The target is the transcription elongation factor GreA from Bacillota.

Target sequence: MAEEKIYKLTQNGYNELQEELSNRKTVIRSEISERIEAAKAQGDLSENSEYDDAREAQGKNESRINEIEDILKHCVIVEDTGDDNVVAFGSVVKLKDMQTKKEEVYTIVGSKEINFFENKISEESPVGAAVIGKKKGNTVEVVTPQGKLKYKIVSVEKDSKKDDDKDGK

Starting minibinder sequence: GGESEDEIIERLLRKFSIDEIYEIYDYVAGPEPNLTKEELENMSREDRLKLVRFAYKMLGGKIDIEEFRRALQ

All structures and binding outcomes here were predicted by computer, not measured.

## Trial 1: Position 57

I'd call Lys57→Tyr a predicted loser against the starting design, which remained the reference. In the binder's helix 4, Lys57 had packed against target Glu104 and formed a salt bridge with it. Tyrosine lacks that charge, but the variant could not be placed reliably, leaving the cause uncertain.

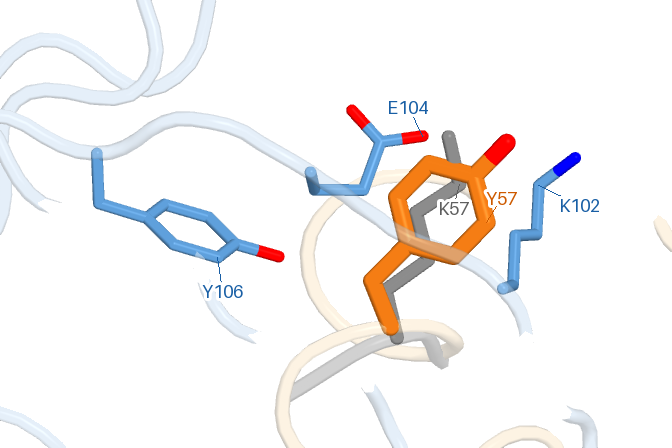
Lys57→Tyr near target Lys102, Glu104 and Tyr106, with the old side chain gray, the new one orange and target residues blue. In every panel, a dashed line is a polar contact in that particular model; a bond that most other predictions lack is treated as absent in the text.

## Trial 2: Positions 25 and 58

Against the reference, Tyr25→Leu/Met58→Leu won on predicted affinity and was carried forward. Both leucines kept their predecessors' partners: target Phe116 for Leu25, and target Tyr106 and Val127 for Leu58. Binder Ala29 gained a backbone-to-backbone hydrogen bond with target Ser122 and, along with Leu35, reached Phe116, while binder Asn34 and Met43 lost their contacts. Compact hydrophobic side chains may have let the loop resettle, though neither substitution was tested alone.

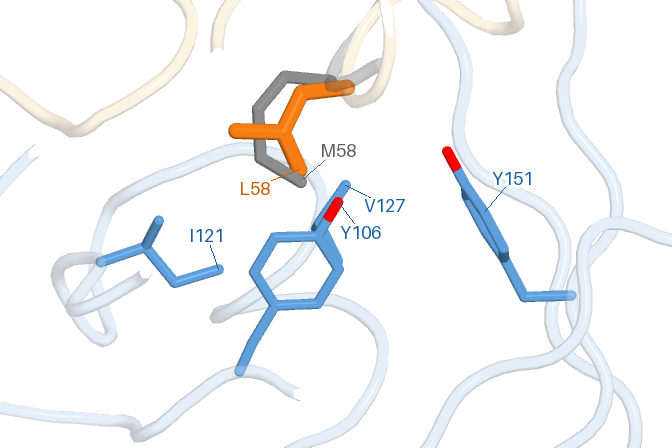
Met58→Leu among target Tyr106, Ile121, Val127 and Tyr151.

## Trial 3: Position 71

With Ala71→Ser, the modelled interaction kept roughly the strength of the reference, which stayed in place. Either small residue rested on target Pro145, and the hydroxyl found no hydrogen-bond partner on the target. Polar contacts shifted elsewhere without net benefit.

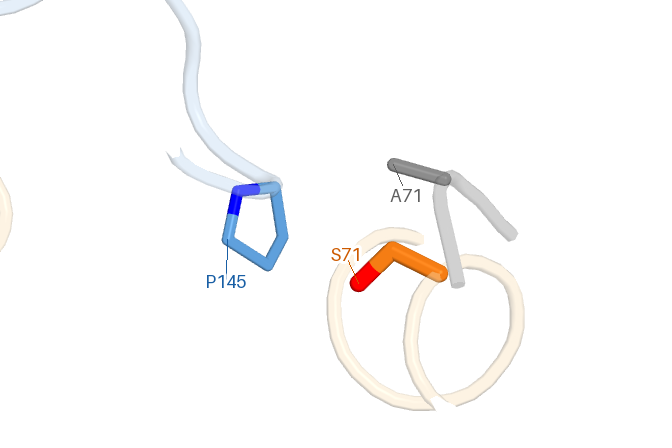
Ala71→Ser beside target Pro145.

## Trial 4: Positions 25 and 27

I'd call Leu25→Gln/Tyr27→Val a heavy loser for predicted binding. Leu25 had covered target Phe116, while Tyr27 had lain against target Pro126, Thr144 and Pro145 and hydrogen-bonded to the Val143 backbone. No trustworthy pose emerged. Valine lacks tyrosine's reach and hydroxyl, and glutamine is polar for a phenyl partner, so either could have been responsible.

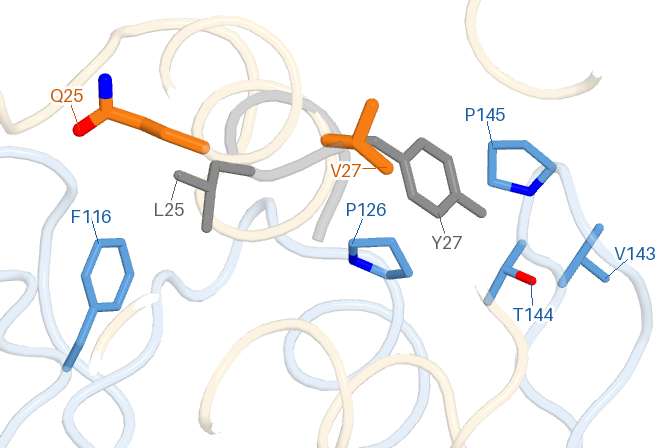
Leu25→Gln/Tyr27→Val with target Phe116, Pro126, Val143, Thr144 and Pro145.

## Trial 5: Positions 27, 51 and 57

Against the reference, Tyr27→Ala/Leu51→Met/Lys57→Ile lost badly on computed affinity, and its docking was uncertain. The substitutions removed the Tyr27 ring, altered a side chain touching target Phe116 and Phe117, and took away the charge paired with target Glu104. I suspect Tyr27, since both large losses so far involved it, but it was never changed alone.

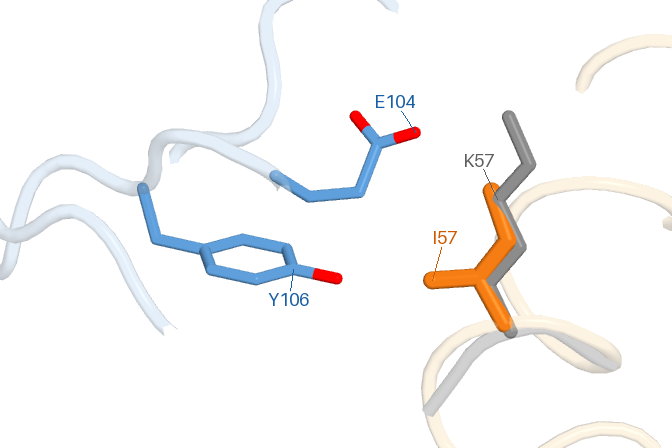
Lys57→Ile near target Glu104 and Tyr106.

## Trial 6: Positions 59 and 64

The predicted interaction of Leu59→Ile/Asp64→Leu lost strength against the reference. Leu59 had packed against target Thr144, whereas isoleucine only grazed Thr144 and Leu149. Leu64 scarcely reached target Gln146, and the backbone hydrogen bonds from binder positions 62 and 64 to that glutamine disappeared. Branching near the helix backbone, or a greasy replacement for the loop aspartate, may have displaced this segment.

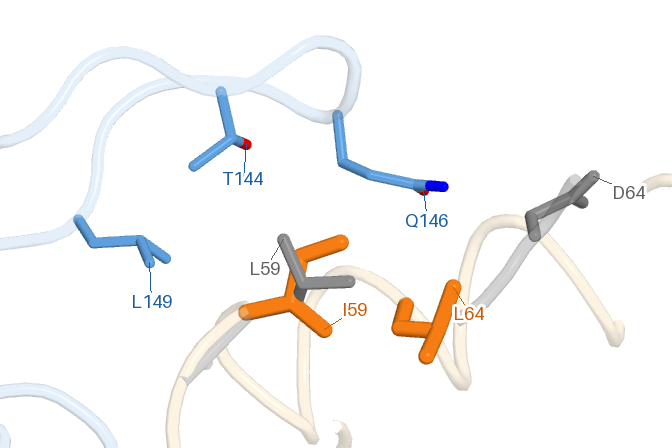
Leu59→Ile/Asp64→Leu with target Thr144, Gln146 and Leu149.

## Trial 7: Position 33

I'd call Pro33→Arg a loser for modelled binding. The loop proline had only brushed target Ile114 and Phe116; arginine packed against Ile114, and binder Glu32 gained a hydrogen bond to target Ser111. These added contacts did not explain the loss. Perhaps proline's rigidity had mattered more.

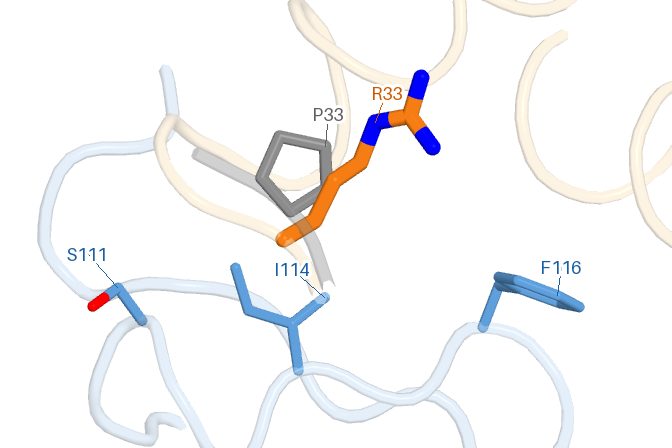
Pro33→Arg near target Ser111, Ile114 and Phe116.

## Trial 8: Positions 15 and 57

Lys15→Glu/Lys57→Arg tied with the reference on predicted affinity and was not kept. Position 15 had no lasting target contact either way. Arg57 preserved the salt bridge to target Glu104 and added a backbone hydrogen bond to target Tyr151, but its positive charge sat near target Lys102, possibly cancelling any gain.

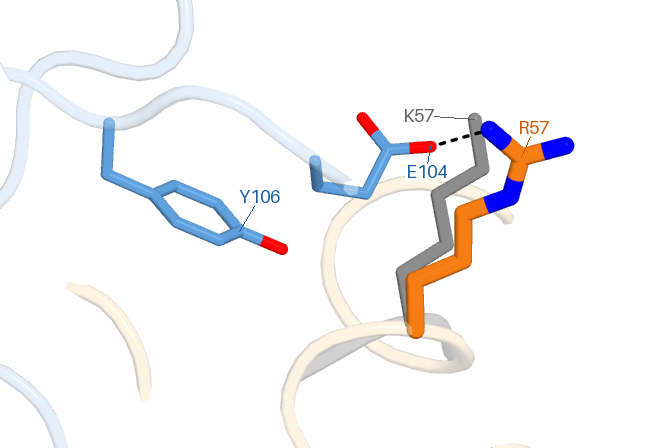
Lys57→Arg beside target Glu104 and Tyr106.

## Trial 9: Position 32

With Glu32→Asn, the computed interaction gained strength, making this the new reference. Glutamate had hardly touched target Ser111, whereas asparagine settled against target Ile114. Binder Pro33 picked up target Lys112 and binder Met43 reached target Phe117, although binder Ala29 and Pro31 let go of target Ile114 and Glu124, respectively. A shorter, neutral side chain probably sat more comfortably beside the hydrophobic isoleucine.

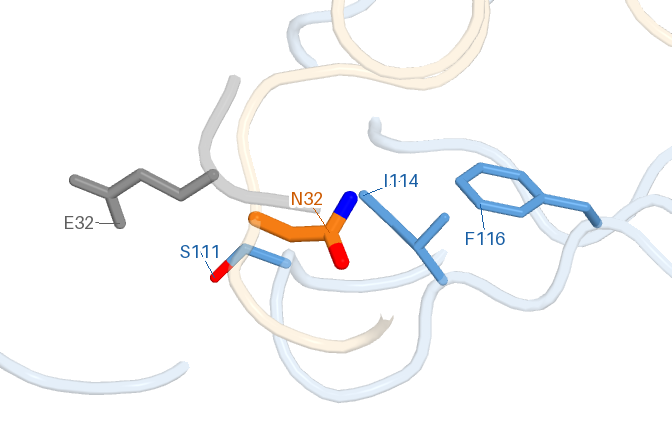
Glu32→Asn near target Ser111, Ile114 and Phe116.

## Trial 10: Positions 35 and 51

I'd call Leu35→Met/Leu51→Met a predicted loser for binding. Both positions still contacted target Phe116, and position 51 also kept target Phe117. Binder Met43 lost Phe117, while hydrogen bonds appeared elsewhere. The contacts gave no clear explanation, though longer, more flexible methionines may have fitted these rings less well.

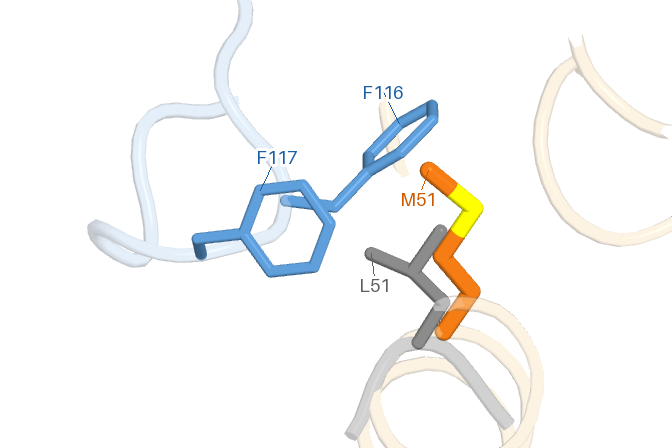
Leu51→Met against target Phe116 and Phe117.

## Trial 11: Positions 17, 51 and 57

Ser17→Thr/Leu51→Ala/Lys57→Tyr beat the reference on predicted affinity and replaced it. Position 17 stayed out of steady contact. Ala51 kept target Phe116 but gave up Phe117, and binder Met43 moved onto Phe116 as binder Ala29 and Leu35 left it. Tyr57 exchanged the salt bridge for packing along both target Lys102 and Glu104, plus a backbone hydrogen bond to target Tyr151.

The same tyrosine had lost in trial 1, so its effect apparently depended on context. The smaller Ala51 may have let helix 4 reseat, but earlier substitutions could also have contributed.

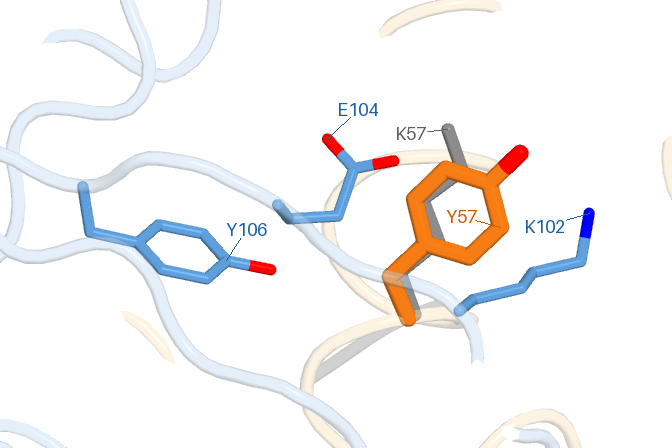
Lys57→Tyr with target Lys102, Glu104 and Tyr106.

## Trial 12: Positions 32 and 58

The modelled interaction of Asn32→Asp/Leu58→His was far weaker than that of the reference, with no dependable pose. Asn32 had packed against target Ile114 and hydrogen-bonded to its backbone, while Leu58 had nestled against target Tyr106 and Val127. Restoring a negative charge at 32, pushing polar histidine into a hydrophobic patch, or both could have done the damage.

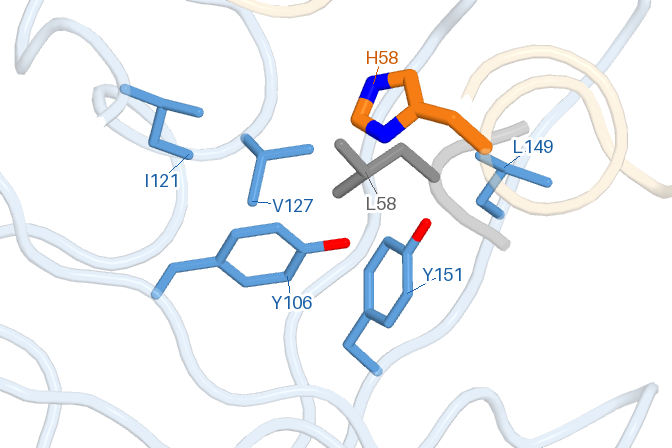
Leu58→His among target Tyr106, Ile121, Val127, Leu149 and Tyr151.

## Trial 13: Positions 67 and 72

I'd call Glu67→Ala/Leu72→Phe a winner for predicted binding, and it became the reference. In helix 5, Ala67 touched target Gln146 as glutamate had, and position 72 still made no persistent target contact. Binder Leu59 gained a backbone hydrogen bond to Gln146, binder Asp64 packed against it, and the binder's Leu58 backbone bonded to target Tyr151. Binder Glu5 lost its salt bridge to target Lys102. The benefit seemed indirect, perhaps from repacking of helix 5, and could not be assigned to either substitution.

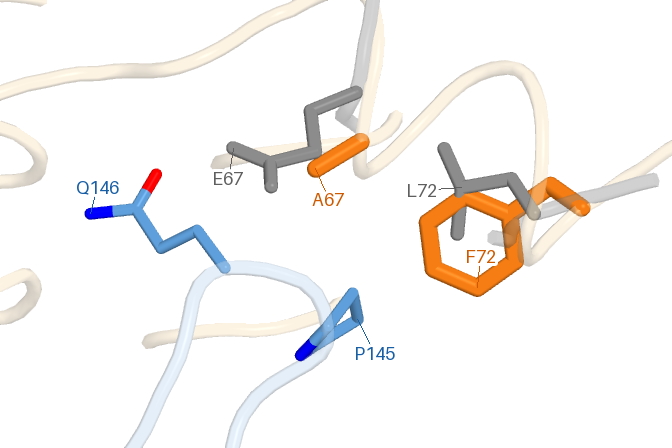
Glu67→Ala/Leu72→Phe with target Pro145 and Gln146.

## Trial 14: Positions 45 and 50

Against the reference, Arg45→Val/Lys50→Arg tied on computed affinity and was set aside. Neither residue at 45 engaged the target steadily. Lys50 had leaned on target Phe117; arginine packed against both Phe116 and Phe117 and hydrogen-bonded to their backbones and to target Asn119. The contacts did not reveal why this brought no gain.

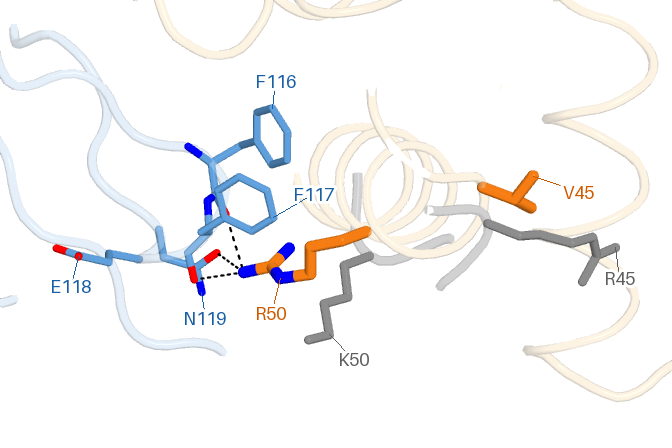
Arg45→Val/Lys50→Arg with target Phe116, Phe117, Glu118 and Asn119.

## Trial 15: Positions 41 and 50

With Glu41→Arg/Lys50→Arg, the predicted interaction held about the same strength, and the reference stood. Position 41 had no stable target partner before or after. Arg50 again spanned target Phe116 and Phe117, bonding to the latter's backbone, and binder Glu5 regained its salt bridge to target Lys102. Such polar contacts may only have repaid the cost of displacing water.

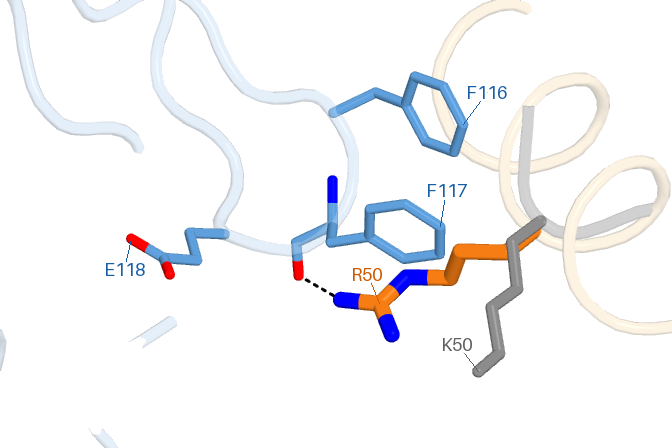
Lys50→Arg beside target Phe116, Phe117 and Glu118.

## The final design

The best design came from trial 13 and carried Ser17→Thr/Tyr25→Leu/Glu32→Asn/Leu51→Ala/Lys57→Tyr/Met58→Leu/Glu67→Ala/Leu72→Phe. It was predicted to bind far better than the start, with a confidently modelled interface.

Final sequence: GGESEDEIIERLLRKFTIDEIYEILDYVAGPNPNLTKEELENMSREDRLKAVRFAYYLLGGKIDIEAFRRAFQ

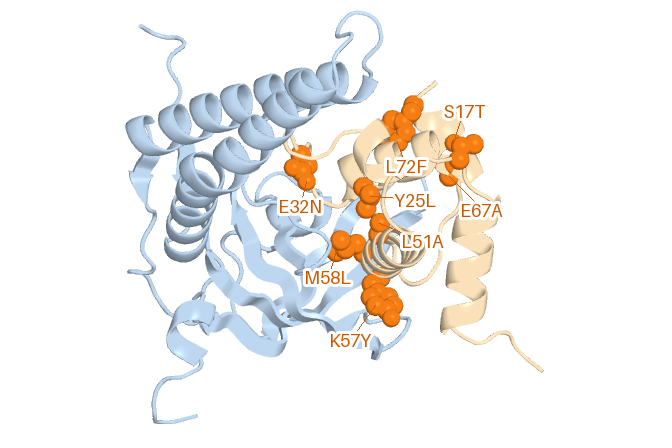
The final complex, with the target pale blue, the binder pale orange and side chains that differ from the start as orange spheres.

## What GreA wants from a binder

The predictions favored hydrophobic cover for target Phe116 and Phe117, supplied by binder Leu25, Met43, Ala51 and Phe54, and a leucine at 58 against target Tyr106 and Val127. They also favored keeping binder Tyr27, whose ring lay against target Pro126 and Pro145, and a loop with neutral Asn32 beside target Ile114, followed by Pro33. Backbone hydrogen bonds from binder 29 to target Ser122, from 57 and 58 to target Tyr151, and from 59, 62 and 64 to target Gln146 tied these patches together. Tyrosine at 57 was favored only alongside other substitutions.

The predictions disfavored arginine at binder position 33, along with combinations that shrank Tyr27, put polar residues at 25 or 58, restored an acid at 32, placed methionines at 35 and 51, or disturbed 59 and 64. Extra contacts from arginine at 50 or 57 brought no predicted advantage.